Exploring a minibinder for a bacterial HEAT repeat protein

The target is a bacterial HEAT repeat domain-containing protein, possibly a single domain of it.

Target sequence: MGPFKDGWDEAKVEAVIARGDPDELLYVPIVVSLEPPDCTWSFAICKALATHADWRVRANAILGFGHLSRMCGDLERDIAPLIEAALDDAQWDVRASANDAAHDINHFLGWNLRTLD

Starting binder sequence: DAEEKLERLIEDALRFADSIDDDDDDIDADIAEFEKLLDNLKDFRDEHLPPDSPSSRWLKLYYTIFRSKLRNLKWRRRIKKKRQ

Co-folded model of the target and the binder:
């Protein structure tokens, strides 16, 4: 069911990150990107998780960049290489999530990232 | 009660999602079942949940995850048919 059934705040997110359990971490990028309490904070979390060893965690972090492009209307360009790498990820679910995120970022921010169609 | 029914719907969808693996030979059936599960969650939300309630926020998290999984399955199906 995940760690956020009873709600969440920044402290709870930080506690989940500190525990480091991938079965909990996979939910972190989604909650922080759908309802970002602070765009800089949420972006930093997704960026940190985007290279996680567990593919579920990094797929959700990559998807989070797409959410943040819509929710925040601006992102730092330093994640463009992360999207590019995810488009070539060994795990095909990560590639699909990167394609979705690239389309969102292109739509909302106009970055003209590569997509897989 | 409404909250227990929501939990059951989410648990059923999570269990189903975890059962799908890379060598899924019945991907059309899995897509159809996922679409049904998502429709059930949407209908439950629209019928029973206030828009800004804690339960609505909790459901939105899972709905986002499930919608992403469904898109990934549809993309996998397109690639599989292309190879055949």
């Amino acid at each position: 069911m995940g760690p956020f059934k009873d709600g969440w705040d920044e402290a709870k997110v930080e506690a989940v990150i500190a525990r480091g359990d991938p079965d909990e971490l996979l939910y972190v990028p989604i909650v922080v990107s759908l309802e970002p309490p602070d765009c800089t904070w949420s972006f930093a979390i997704c960026k940190a998780l985007a290279t996680h060893a567990d593919w579920r965690v990094r797929a959700n972090a990559i998807l989070g960049f797409g959410h943040l492009s819509r929710m925040c209307g601006d992102l730092e360009r330093d994640i463009a290489p992360l999207i590019e790498a995810a488009l070539d990820d060994a795990q095909w679910d990560v590639r699909a999530s990167a394609n979705d995120a690239a389309h969102d970022i292109n739509h909302f921010l106009g970055w003209n990232l590569r997509t897989l169609d | 009660d409404a909250e227990e029914k929501l939990e059951r719907l989410i648990e059923d969808a999570l269990r189903f999602a975890d059962s799908i693996d890379d060598d899924d030979d019945d991907i059309d059936a899995d897509i159809a079942e996922f679409e049904k599960l998502l429709d059930n969650l949407k209908d439950f939300r629209d019928e029973h949940l206030p828009p800004d309630s804690p339960s609505s926020r909790w459901l939105k998290l899972y709905y986002t995850i499930f919608r992403s999984k469904l898109r990934n399955l549809k993309w996998r199906r397109r690639i599989k048919k292309k190879r055949q």

All structures and outcomes here come from a computational model: they are plausible predictions that no measurement has confirmed.

What does p.Pro54Thr, in the binder's third helix, do to the starting design? It is predicted to be very damaging. Pro54 has no consistent contact with the target, yet with threonine the model cannot place the binder reliably. Contacts do not explain this, though proline may help shape the start of the helix. The starting design remains the current lead.

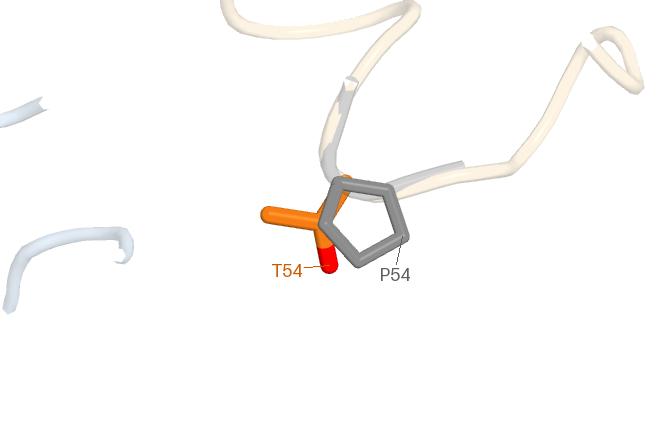
The p.Pro54Thr variant overlaid on the earlier pose, with the old side chain gray and the new one orange; target residues, blue in these close-ups, are too distant to appear. Dashes in these pictures mark polar contacts in a single prediction; the text counts only contacts that most of the models share.

How does p.Ile79Val, near the other end of that helix, compare? The change is predicted to be harmless. Neither side chain keeps in regular contact with the target, so removing a methyl group probably costs little. The current lead keeps Ile79.

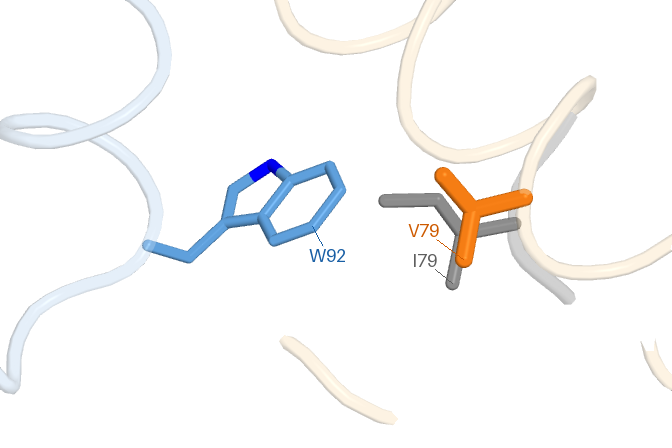
The p.Ile79Val change beside the target's Trp92.

What follows from p.Arg71Tyr, also in the third helix? This variant ranks far worse and is set aside. The binder's Arg71 lies against the target's Asp100 and forms a salt bridge with it, whereas the tyrosine variant has no dependable placement. A neutral ring cannot replace that charge pairing, which is a likely reason.

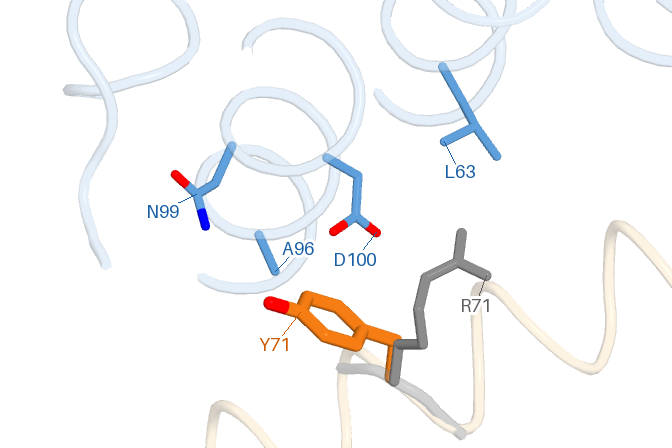
The p.Arg71Tyr variant overlaid on the earlier pose, with target residues Leu63, Ala96, Asn99 and Asp100.

Does p.Leu61Ile, a swap between isomers in the same helix, matter? The modelled interaction gets much stronger, and this becomes the current lead. Leu61 touches the target's hydrophobic Tyr27, Ile30 and Val31, while Ile61 touches only Ile30 and Val31 here. Further along, the binder's Asn72 gains hydrogen bonds to the target's Asp93 and Ser97. Isoleucine branches closer to the backbone, and its shape may seat the whole helix better.

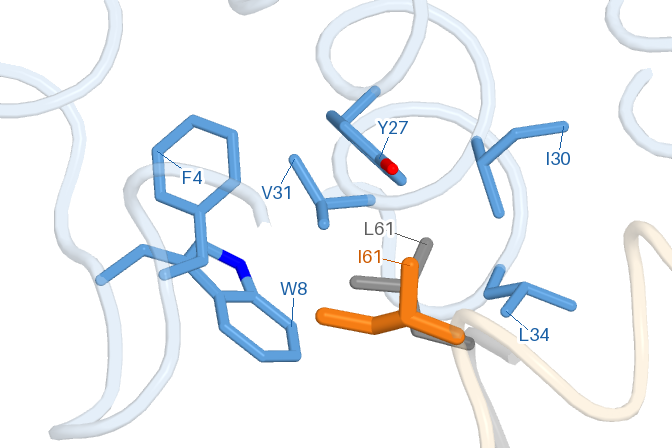
The p.Leu61Ile change among target residues Phe4, Trp8, Tyr27, Ile30, Val31 and Leu34.

What about p.Ile65Val, one turn along? It is predicted to be harmful, so Ile65 stays. Isoleucine reaches both Tyr27 and Ile30 on the target, but valine reaches only Ile30. The shorter side chain appears to leave part of this hydrophobic patch uncovered.

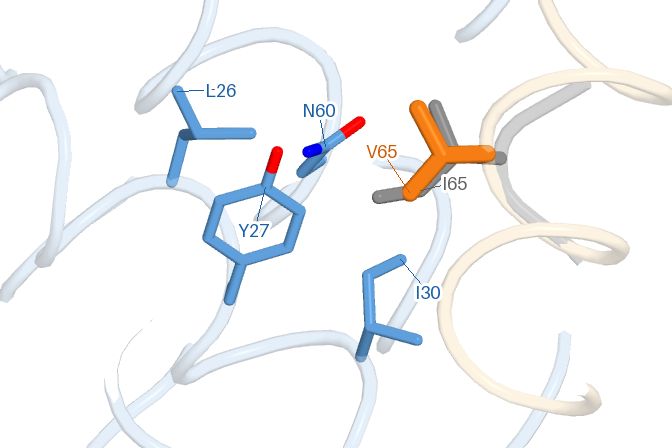
The p.Ile65Val change with target residues Leu26, Tyr27, Ile30 and Asn60.

How do p.Asp26Lys in the second helix and p.Tyr62His in the third fare together? The pair is predicted to be advantageous, and both enter the current lead. Binder position 26 has no regular target contact with either residue. His62, like tyrosine, hydrogen-bonds to the backbone of the target's Met1 and rests against Met1 and Tyr27. These unchanged contacts do not account for the gain, and neither change can be credited alone.

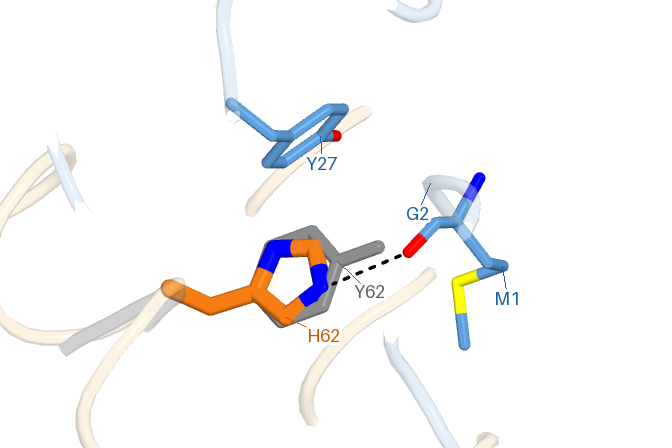
The p.Tyr62His change with target residues Met1, Gly2 and Tyr27.

What is the effect of p.Arg76Glu, a charge reversal late in the third helix? It is predicted to destabilize the complex severely and is not kept. Both side chains touch the target's Trp92, but the binder's Asp22 and Asn72 lose their contacts with that residue, and its Glu3 loses a salt bridge to the target's Lys5. A negative charge may be unwelcome beside the tryptophan ring and the target's acidic Asp93.

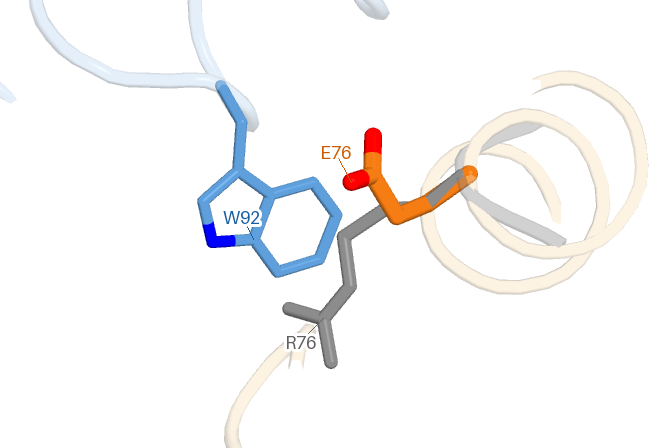
The p.Arg76Glu change beside the target's Trp92.

What happens when p.Trp58Gln and p.Asn72Leu are combined in the third helix? The modelled interaction gets much weaker, and neither is adopted. Gln58 still touches the target's Met1 and Lys5, as tryptophan does. Leu72 stays against the target's Trp92 and Ala96 but cannot make asparagine's hydrogen bonds to Asp93 and Ser97. Their loss is a plausible cause, despite new polar contacts elsewhere, although the smaller residue at 58 could also contribute.

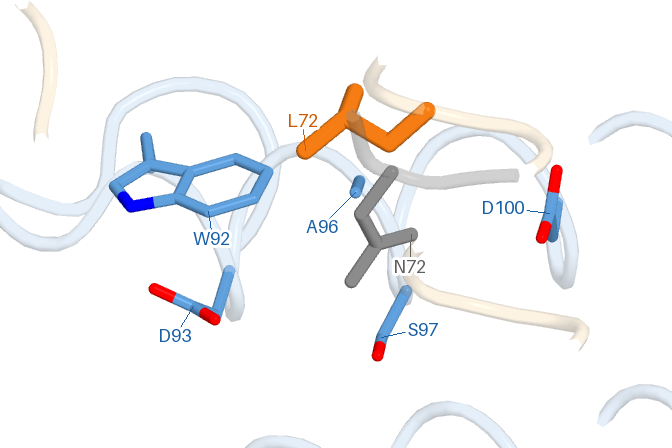
The p.Asn72Leu change with target residues Trp92, Asp93, Ala96, Ser97 and Asp100.

How does a larger ring, from p.His62Trp, compare? It is predicted to be very harmful, and His62 is retained. Tryptophan still meets the target's Met1 and Tyr27 but lacks the hydrogen bond to the Met1 backbone that histidine and tyrosine both make. The binder's Glu7 and Leu14 also lose touch with Met1. This suggests that the site needs a well-placed polar group more than extra bulk.

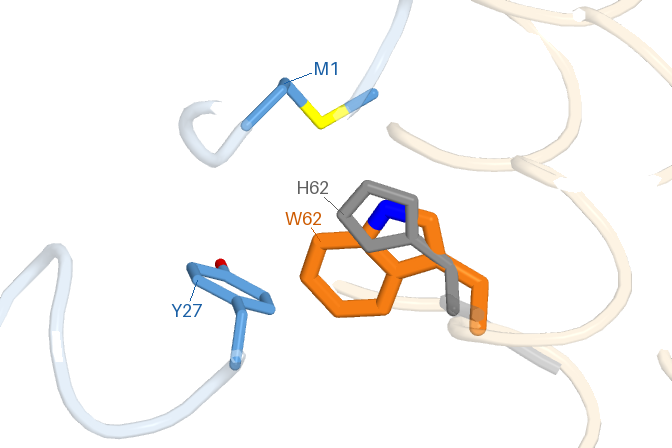
The p.His62Trp change with target residues Met1 and Tyr27.

And what of p.Asn72Glu on its own? The variant ranks far worse than the current lead and is dropped. Like leucine, glutamate keeps the contacts with the target's Trp92 and Ala96 but loses the hydrogen bonds to Asp93 and Ser97. The binder's His62 also loses its bond to the target's Met1. Both replacements lack asparagine's side-chain hydrogen-bond donor, which may be what counts, and glutamate could additionally be repelled by Asp93.

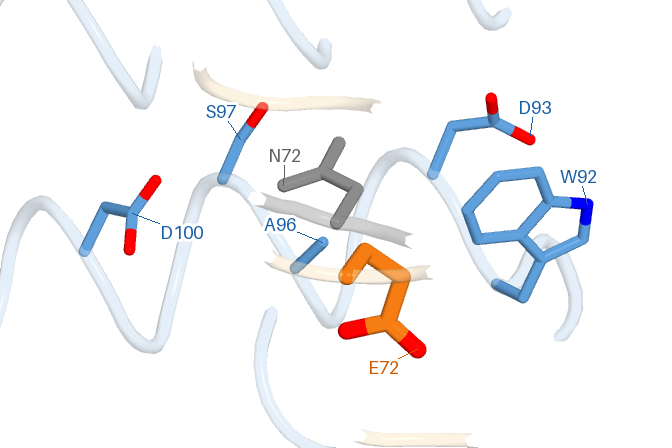
The p.Asn72Glu change with target residues Trp92, Asp93, Ala96, Ser97 and Asp100.

What does p.Lys82Arg do near the binder's C terminus? It is predicted to be tolerated, without displacing the current lead. Lysine only grazes the target's Asp117, and arginine brushes Leu116 as well. With the charge preserved and the contact so light, there is probably little to gain or lose.

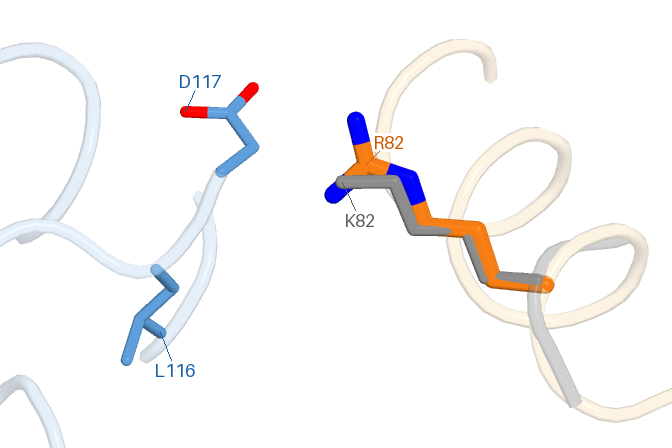
The p.Lys82Arg change near target residues Leu116 and Asp117.

How does the reversal p.Ile61Leu fare alongside p.Ile65Gln? Together they are predicted to destabilize the complex greatly, so both isoleucines stay. Leu61 touches the target's Phe4, Tyr27, Ile30 and Val31, where Ile61 in the current lead touches just Val31. However, polar Gln65 retains Ile30 while losing Tyr27, and the binder's Asn72 loses a hydrogen bond to the target's Asp93. Earlier variants make either change a suspect, and the wider contact at 61 evidently does not guarantee a better design.

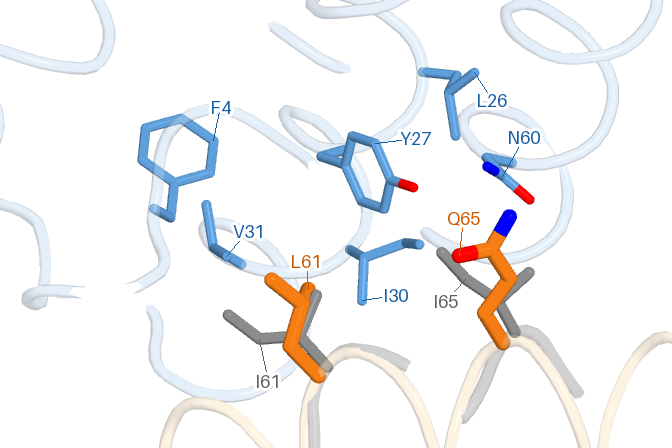
The p.Ile61Leu and p.Ile65Gln changes with target residues Phe4, Leu26, Tyr27, Ile30, Val31 and Asn60.

What comes of p.Trp75Leu, a smaller side chain in the third helix? The change is predicted to be helpful and joins the current lead. Trp75 lies against the target's Ala96 and Leu116, whereas Leu75 meets Trp92, Ala96, Asn99 and Asp117. The binder's Ile79 now reaches Trp92, and its Trp58 hydrogen-bonds to the target's Met1 backbone. The binder's Asn72 gains a backbone hydrogen bond to Trp92, though some other contacts around Trp92 and Asp93 disappear. Less bulk may let the helix settle more comfortably here.

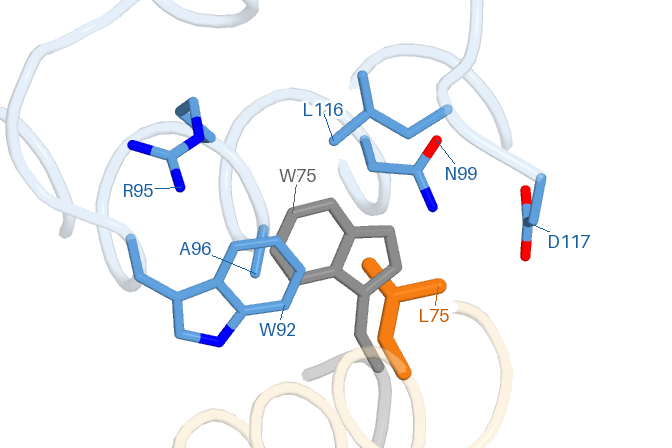
The p.Trp75Leu change with target residues Trp92, Arg95, Ala96, Asn99, Leu116 and Asp117.

What if p.Ala2Thr in the first helix accompanies p.Lys82Arg? The modelled interaction stays about the same, and neither is carried forward. Binder position 2 makes no lasting target contact either way, and Arg82 again only skims the target's Leu116 and Asp117. Both positions seem peripheral.

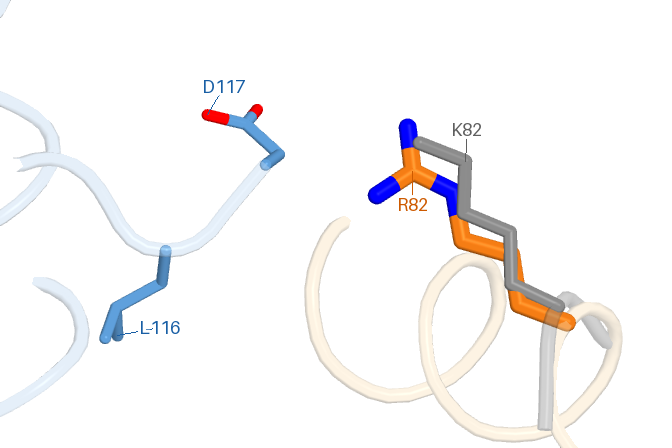
The p.Lys82Arg change in this variant, near target residues Leu116 and Asp117.

How do p.Ile65Met and p.Ser68Ala, both in the third helix, perform? The pair is predicted to be harmless, leaving the current lead in place. Unlike valine and glutamine, Met65 preserves contact with both Tyr27 and Ile30 on the target, and it adds Leu26. Ser68 lightly touches the target's Leu63, Ser97 and Asp100, and Ala68 only Leu63. A long hydrophobic residue seems acceptable at 65, although the two changes could offset each other.

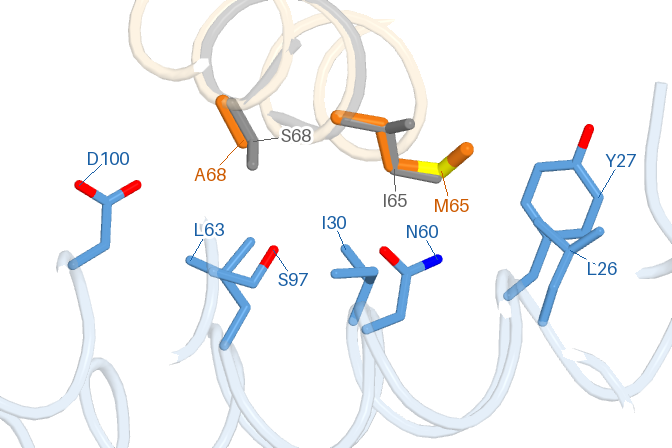
The p.Ile65Met and p.Ser68Ala changes with target residues Leu26, Tyr27, Ile30, Asn60, Leu63, Ser97 and Asp100.

What does removing a charge with p.Arg76Gln do? The variant ranks about level with the current lead, which keeps Arg76. Glutamine still touches the target's Trp92, while the binder's Asp22 comes near the similarly charged Asp93 of the target. Set beside the glutamate result, this suggests that avoiding a negative charge at 76 matters more than keeping a positive one.

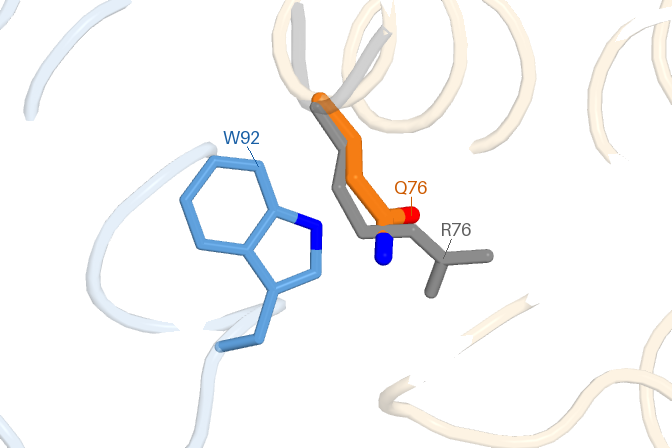
The p.Arg76Gln change beside the target's Trp92.

The best design overall carries p.Asp26Lys, p.Leu61Ile, p.Tyr62His and p.Trp75Leu. It ranks far better than the start, and its interface is modelled with confidence.

Final binder sequence: DAEEKLERLIEDALRFADSIDDDDDKIDADIAEFEKLLDNLKDFRDEHLPPDSPSSRWLKIHYTIFRSKLRNLKLRRRIKKKRQ

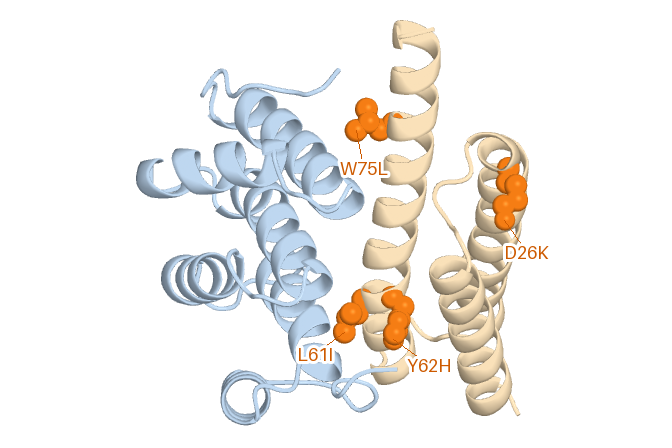
The final complex, with the target pale blue, the binder pale orange and side chains that differ from the start as orange spheres.

The predictions favor a binder whose third helix carries most of the interface. Against the target's Tyr27, Ile30 and Val31, they prefer isoleucine to leucine at binder position 61, and a hydrophobic residue long enough to reach Tyr27 at 65. Around the target's Met1, they favor a ring at 62 that can hydrogen-bond to the backbone, such as histidine or tyrosine, with support from Trp58 and the first helix. Near the target's Trp92 and Ala96, they favor asparagine at 72, bonded to Asp93, and leucine over tryptophan at 75. The binder's Arg57, Lys69, Arg71 and Arg78 pair with the target's Glu35, Asp93, Asp100 and Asp117 respectively, though only Arg71 among these is tested. The predictions argue against threonine in place of Pro54, tryptophan at 62, valine at 65, tyrosine at 71, and glutamate at 72 or 76.